The binder covered a patch of the target built around one exposed helix, rich in small alanine and glycine residues, with strands and loops alongside. The target was a nuclear transport factor 2 family protein from Mucilaginibacter, and the binder was a helical minibinder of 91 residues.

Target sequence: MKKLILIALLAFLGIEVSHAQTAPYKAAYSSNFKIADASYSNKVLTLWKDYENNTLDNHLEWFADTVSMTLADGRTVKGKAENLAGVKAFRGSLKDMKVTIDAFVSLKSVDHNENVVCVWGEEQYTDANGKAVKVSIQEVWGFNRDGKIAMMLQYAQGGGGM

Starting binder: MSEEVKEIEELLKKMSKEQLKKAAAKLVLAGYSEFDRDYGEYYFDVKYAESKEEALKGLIKLLKAAEENKDKLKKGFTFEDYKKAAKELLS

Predicted complex (target, then binder):
């Protein structure tokens, strides 16, 4: 079975009783979210800027050692070193990176006391083969109780250069 | 090739495929400050290797590239630290 970031979050859940009766679906997370501190989204946007600039060593300490990232192709990579090494290796093959941020939000799941950041953006770059690529990206970044990044879930559209 | 890098190669030869993949990630993250297409290909050869022999070949290339291109390594990185990390992976 594919393990999603949501599955990892479910391991920390208590039983959510009253909310499920008012929606047409049961979900691991209810709609009970509030806007959370901007420091979380500022970290995520800083990491996007570091990706644009290819300066990926700037904030390694923001990641939990056990961080789990689910990439747009469906693969889940576990571990800080494995995830960050892969990102550095892939990013290093690209040129002319330009990032546009379309939207972002810092949220807190009230029921689970968990901070998440959602971001929507676009990347344009020249890939390793010299092909121009444009891709739209949506990501969810999850923080653990120590304030470290513990998960990321990525979705992508377009990107003819994959 | 330095004697220390040769000692590291001997440790790598003792590793399983999965240990070699972890060792490669550690070298990239702890060792390299800059990365380009050639080094990326060496890393991905290890990451996607289907055999120990393929993983070892790729990691040796990445290790030799680090020795040959010290200006691309992080300030403060030493092959002695990497050797210690390799020993820990084997234990």
């Amino acid at each position: 079975m594919k393990k999603l970031i949501l599955i990892a979050l479910l391991a920390f859940l208590g039983i959510e009783v009253s909310h499920a009766q008012t929606a047409p679906y049961k979900a691991a997370y209810s709609s009970n979210f509030k806007i959370a501190d901007a420091s979380y989204s500022n970290k995520v946007l800083t990491l996007w800027k570091d990706y644009e600039n290819n300066t990926l060593d700037n904030h390694l300490e923001w990641f939990a050692d056990t961080v789990s990232m689910t990439l747009a192709d469906g693969r889940t990579v576990k571990g800080k070193a494995e995830n960050l090494a892969g990102v550095k290796a892939f990013r290093g093959s690209l040129k002319d990176m330009k990032v546009t941020i379309d939207a972002f939000v810092s949220l807190k799941s009230v029921d689970h006391n968990e901070n998440v950041v959602c971001v929507w953006g676009e990347e344009q770059y020249t890939d390793a083969n010299g092909k121009a690529v444009k891709v739209s990206i949506q990501e969810v970044w999850g923080f653990n109780r120590d304030g470290k990044i513990a998960m990321m879930l990525q979705y992508a559209q377009g990107g003819g250069g994959m | 090739m330095s004697e220390e890098v040769k000692e590291i190669e001997e440790l790598l030869k003792k590793m399983s495929k999965e240990q070699l993949k972890k060792a490669a990630a550690k070298l990239v993250l702890a060792g390299y400050s800059e990365f380009d297409r050639d080094y990326g290909e060496y890393y991905f050869d290890v990451k996607y290797a289907e055999s120990k022999e393929e993983a070892l070949k790729g990691l040796i290339k990445l290790l030799k590239a680090a020795e040959e291109n010290k200006d691309k390594l992080k300030k403060g990185f030493t092959f002695e630290d990497y050797k210690k990390a390799a020993k820990e992976l084997l234990s």

All structures and binding effects here were computed, not measured. Each trial made substitutions in the best binder so far, called the parent.

## Trial 1: V28I+F44Y+Y48L

In the computational screen, V28I+F44Y+Y48L was predicted to weaken binding greatly. In the parent, V28 lay against target A85, F44 against target A89 and F90, and Y48 hydrogen-bonded to target R75. Leucine could not make that bond, but the variant had no reliable placement and the three effects could not be separated.

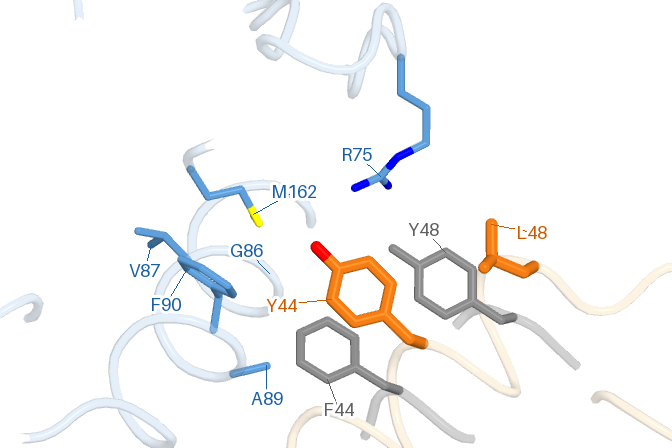
F44Y and Y48L near target R75, A89 and F90, with old side chains gray, new ones orange and target residues blue. These views use one predicted model apiece and draw its polar contacts as dashes; only those that persist from model to model count as bonds in the text.

## Trial 2: G76D

Compared with the parent, G76D was judged better in predicted binding and became the new parent. Neither residue at this loop position made a lasting contact with the target. Binder Y43 gained packing against target G86, but the contacts did not explain how the substitution brought this about.

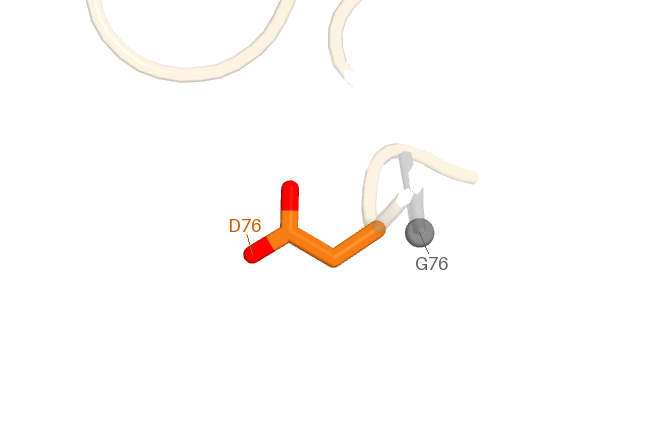
G76D, with no target residue near enough to draw.

## Trial 3: L20I+V28I+S33P

Grafting L20I+V28I+S33P onto the parent greatly loosened its predicted grip. Binder L20, in helix 2, had made no steady contact, V28 had met target A85 and K88, and loop residue S33 had grazed target D57. The variant could not be placed with confidence. Isoleucine's shape or proline's rigid backbone may have disturbed this region.

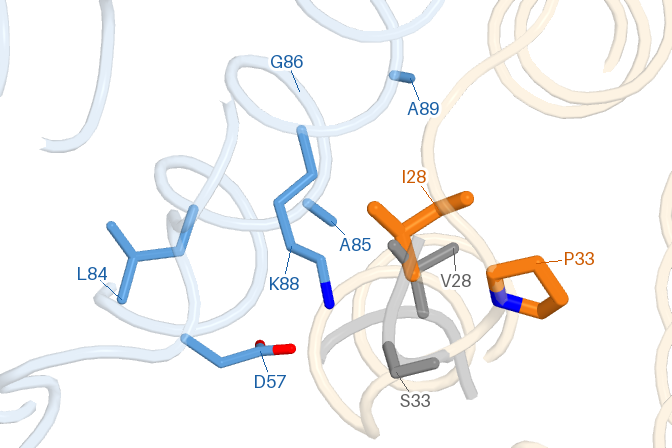
V28I and S33P laid onto the parent's pose, near target D57, A85 and K88.

## Trial 4: Y48F

With Y48F, the modelled binding was far looser than the parent's. This helix 3 substitution removed only a hydroxyl, the group able to hydrogen-bond to target R75, yet no dependable complex emerged. The bond plausibly mattered in this parent, where binder K47 held a like charge close to the same arginine.

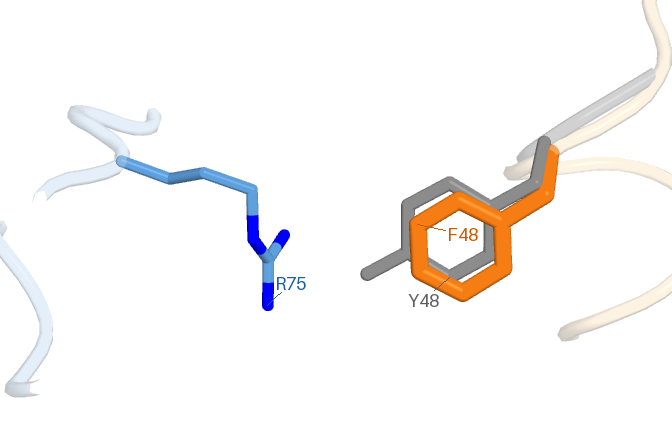
Y48F laid onto the parent's pose, beside target R75.

## Trial 5: A86L

With A86L included, the binder was expected to underperform the parent. Neither side chain at this helix 5 position steadily touched the target, so the contacts offered no explanation. The larger leucine may have strained the binder's own packing.

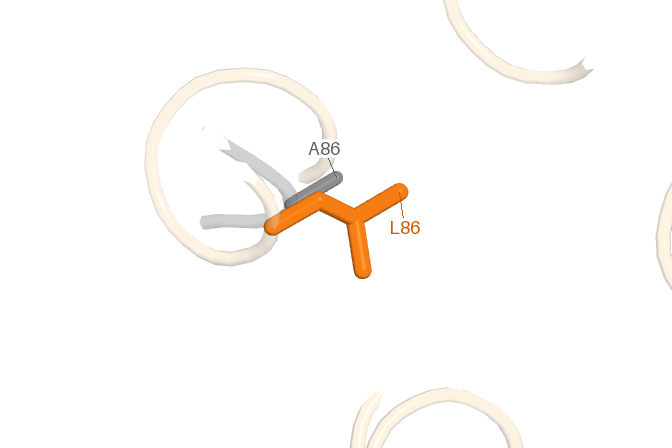
A86L, with no target residue within drawing range.

## Trial 6: Y42L+K47I

In the screen, Y42L+K47I was predicted to strengthen binding greatly, and both helix 3 substitutions were carried forward. Position 42 made no steady contact before or after. Binder K47 had placed its positive charge near target R75, whereas I47 packed against target V77 and E82. Exchanging repulsion for nonpolar packing was the likeliest benefit, although K47I was not tested alone.

Contacts also shifted elsewhere. Binder K22 gained a salt bridge to target E82, Y43 a hydrogen bond to that residue's backbone, and L29 packing against target A85. Binder V28 and Y32 lost their backbone hydrogen bonds to target K88, and L29 left target L60.

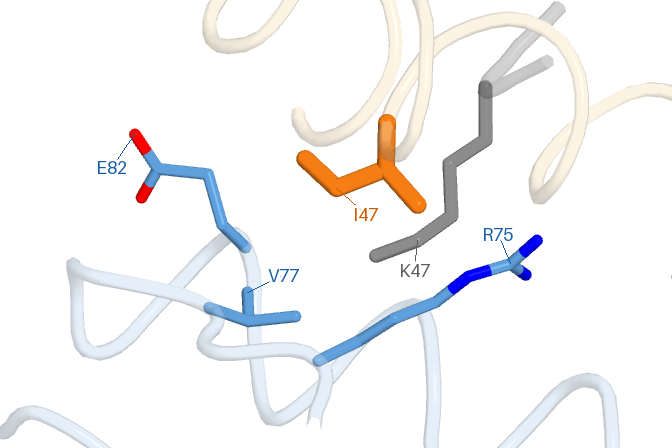
K47I beside target R75, V77 and E82.

## Trial 7: F44L+I47S

Set against the parent, F44L+I47S was judged far worse in predicted binding. Binder F44 had rested on target G86 and F90, while leucine met target A89 instead. Serine lost the contacts of I47 with target V77 and E82. Binder Y48 also left target V77, though Y43 gained target A89. The smaller side chains probably left helix 3 fitting less closely.

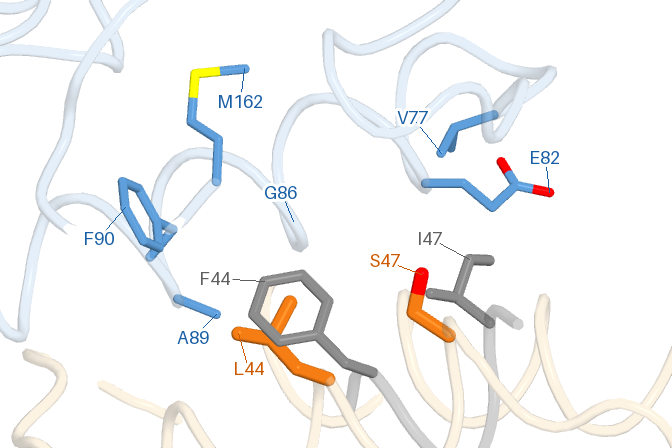
F44L and I47S near target V77, E82, G86, A89 and F90.

## Trial 8: L29I+Y39I+Y48F

Adding L29I+Y39I+Y48F improved the predicted grip, and this variant became the parent. Binder I29, in helix 2, kept leucine's contacts with target A81, L84 and A85, while position 39 still made no steady contact. F48 lay against target R75 and V77, as tyrosine had. These unchanged contacts did not explain the gain.

Y48F had been costly in trial 4. By now, however, Y48 no longer hydrogen-bonded to target R75 and the neighboring binder lysine was gone, so the hydroxyl may have become dispensable.

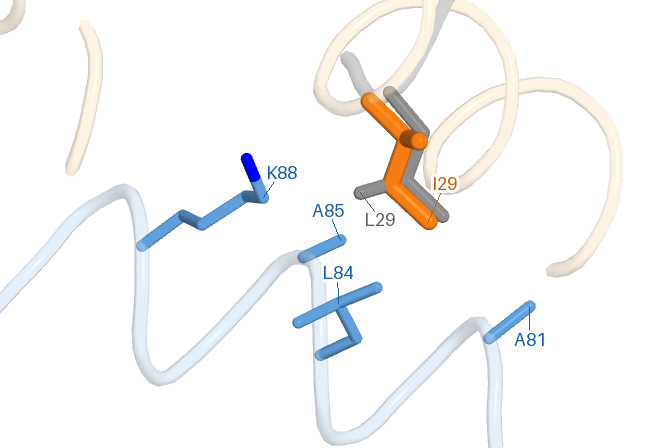
L29I near target A81, L84 and A85.

## Trial 9: V28I+I29N+I47V

With V28I+I29N+I47V, modelled binding was about on par with the parent, which was retained. Binder I28 still met target A85. N29 hydrogen-bonded to the backbone of target A81 and A85 and kept some packing, while the shorter V47 only brushed target V77 and E82. The new hydrogen bonds may have offset that thinner contact.

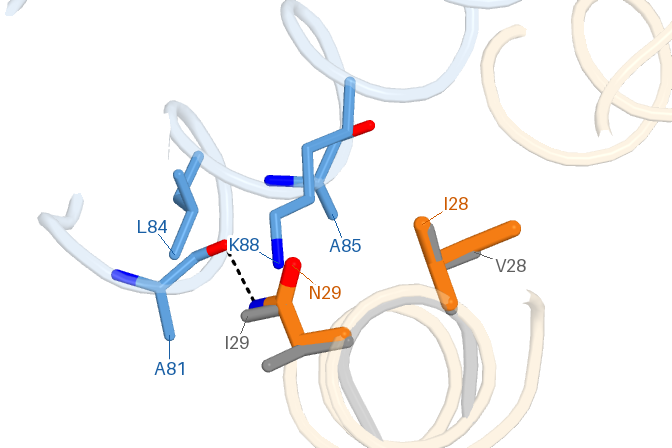
I29N and V28I near target A81, L84, A85 and K88.

## Trial 10: F35E+G40F+Y43G

Carrying F35E+G40F+Y43G, the binder was expected to fall far short of the parent. Binder loop residue F35 had covered target K88, A89 and G92, and Y43 had covered target A85 and G86. Both rings were removed, while a new one replaced G40, which had just reached target A89. No reliable complex was found; lost packing and crowding were both plausible causes.

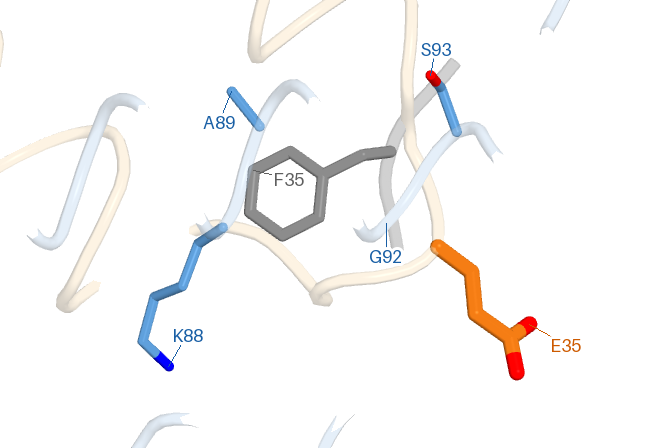
F35E laid onto the parent's pose, near target K88, A89 and G92.

## Trial 11: V28W+G40Y

The screen predicted that V28W+G40Y would weaken binding sharply. Binder V28 and G40 had faced target A85 and A89, respectively. Large rings probably lacked room so close to the target helix, though the variant gave no trustworthy structure to confirm this.

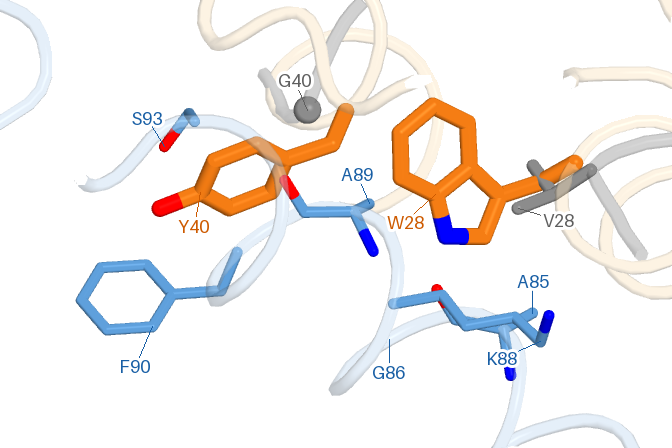
V28W and G40Y laid onto the parent's pose, near target A85, K88 and A89.

## Trial 12: R37Q+Y43S+F44D

Compared with the parent, R37Q+Y43S+F44D was judged much worse in predicted binding. Binder R37, in helix 3, had touched target A128 and hydrogen-bonded to target N129. Y43 and F44 had both lain over target G86, whose lack of a side chain lets rings approach closely. The variant's placement was uncertain, but small polar residues seemed unlikely to replace that cover.

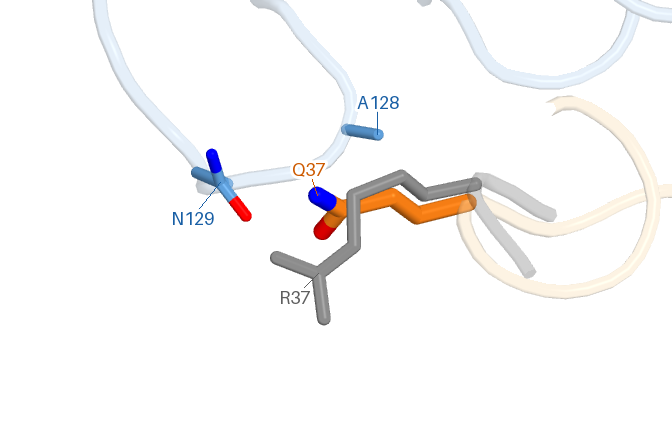
R37Q beside target A128 and N129.

## Trial 13: I29R

Grafting I29R onto the parent greatly loosened its predicted grip. Arginine still touched target A81, L84 and A85, but binder A25 lost target A81 and binder F44 lost target F90. Since asparagine had been tolerated in trial 9, length or charge was a likelier problem on this nonpolar patch than polarity alone.

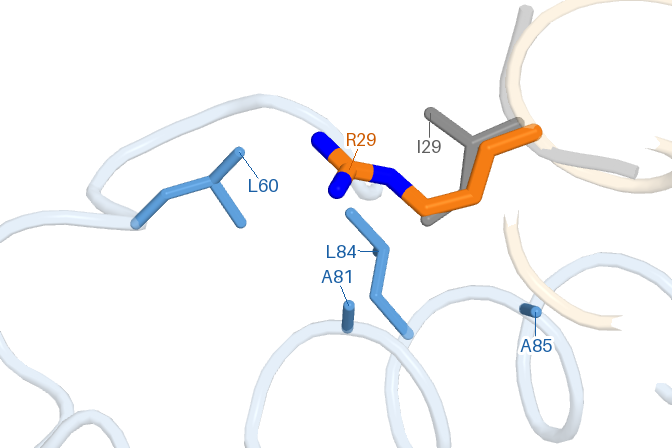
I29R near target L60, A81, L84 and A85.

## Trial 14: R37I+F44L+F48Y

With R37I+F44L+F48Y, modelled binding was far looser than the parent's. Binder I37 kept target A128 but lost the hydrogen bond to target N129, and L44 made no lasting contact. Y48 retained packing against target R75 and V77. Both variants containing F44L had now fared badly, suggesting a need for the ring, though neither isolated it.

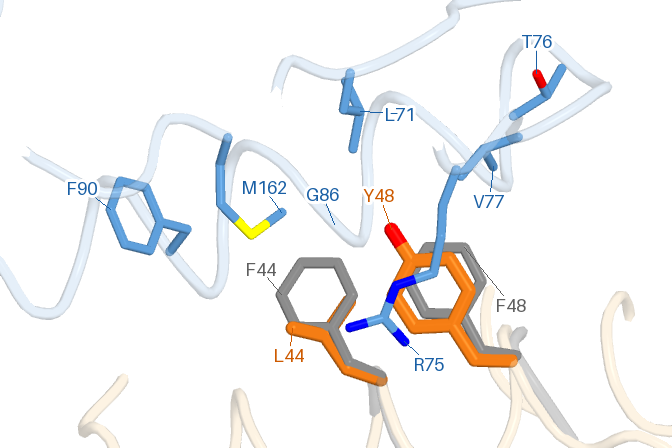
F48Y and F44L near target R75, V77, G86 and F90.

## Trial 15: R37F+G40D+F48Y

With R37F+G40D+F48Y included, the binder was expected to underperform the parent. Binder F37 lost contact with target A128 and N129, while Y48 kept the same partners as phenylalanine. D40 gained packing against target A89 and F90, but F44 lost target F90 and I47 lost target V77. Filling the space at position 40 may have displaced helix 3.

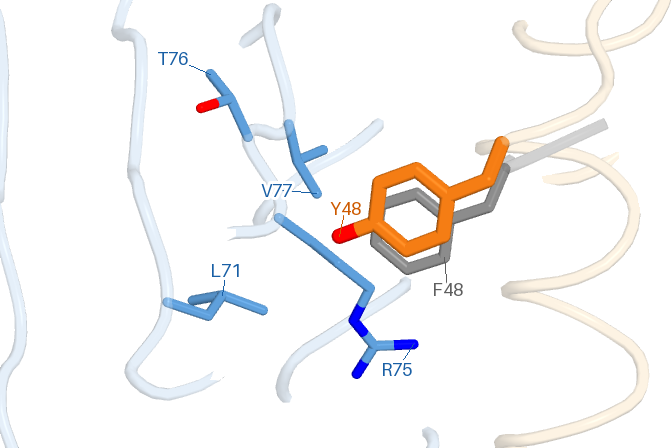
F48Y near target L71, R75 and V77.

## Trial 16: K22E+I47L+F48Q

In the screen, K22E+I47L+F48Q was predicted to weaken binding greatly. K22E reversed the helix 2 charge that had paired with target E82. The other substitutions reshaped the binder's nonpolar contact with target V77. Either change could have contributed, but no convincing bound arrangement was available to inspect.

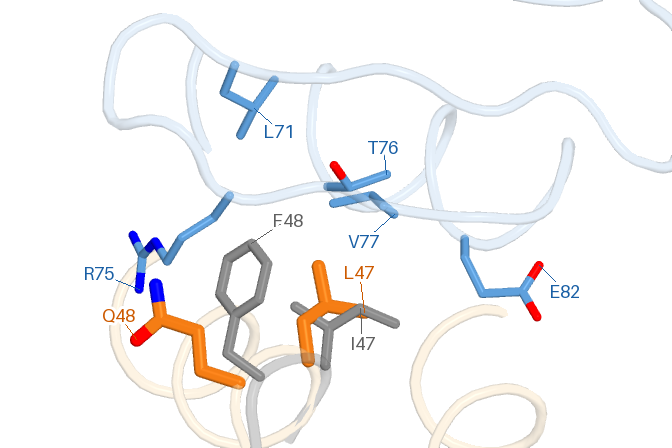
F48Q and I47L laid onto the parent's pose, near target R75, V77 and E82.

## Trial 17: F35L+R37K+F48D

Set against the parent, F35L+R37K+F48D was judged far worse in predicted binding. Binder L35 kept target K88 and A89 but lost target G92, while K37 preserved arginine's contacts. D48 formed a salt bridge with target R75 in place of the ring's packing against target R75 and V77. The new charge pair apparently could not repay the lost packing.

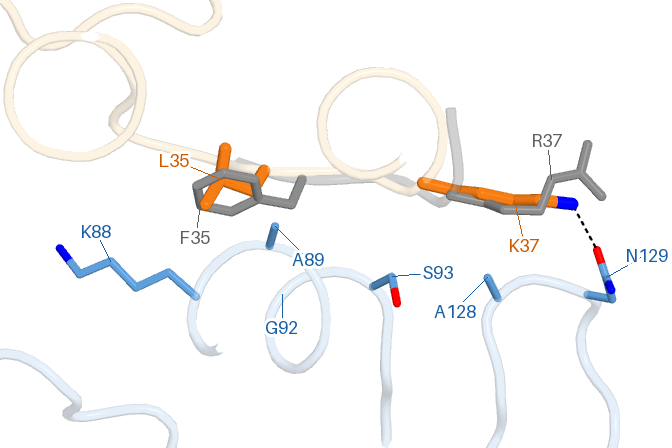
F35L and R37K near target K88, A89, G92, A128 and N129.

## What the target favored

The best design came from trial 8. It carried L29I+Y39I+Y42L+K47I+Y48F+G76D and was predicted to bind far better than the start, with a confidently modelled interface.

Final binder: MSEEVKEIEELLKKMSKEQLKKAAAKLVIAGYSEFDRDIGELYFDVIFAESKEEALKGLIKLLKAAEENKDKLKKDFTFEDYKKAAKELLS

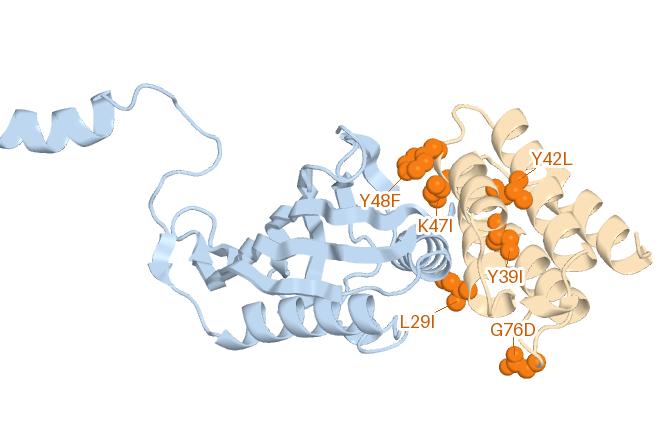
The final complex, with the target pale blue, the binder pale orange and side chains that differ from the start as orange spheres.

The predictions favored aromatic rings at binder positions 35, 43 and 44 over the target helix, with Y43 also bonding to the backbone of target E82. They favored isoleucine at 47 against target V77 and E82, and a ring at 48 beside target R75: tyrosine while K47 was present, phenylalanine in the final setting. Position 29 suited a compact, uncharged residue. Binder K22 supplied a positive partner for target E82, and R37 a long hydrogen-bond donor for target N129. Binder D76 helped without a steady contact.

The predictions disfavored positive charge at binder positions 29 and 47, negative charge at 22, bulky rings at 28 and 40, and smaller or polar replacements for the interface aromatics. Most of these preferences were inferred from combined substitutions, so they were less certain than the effects of single changes.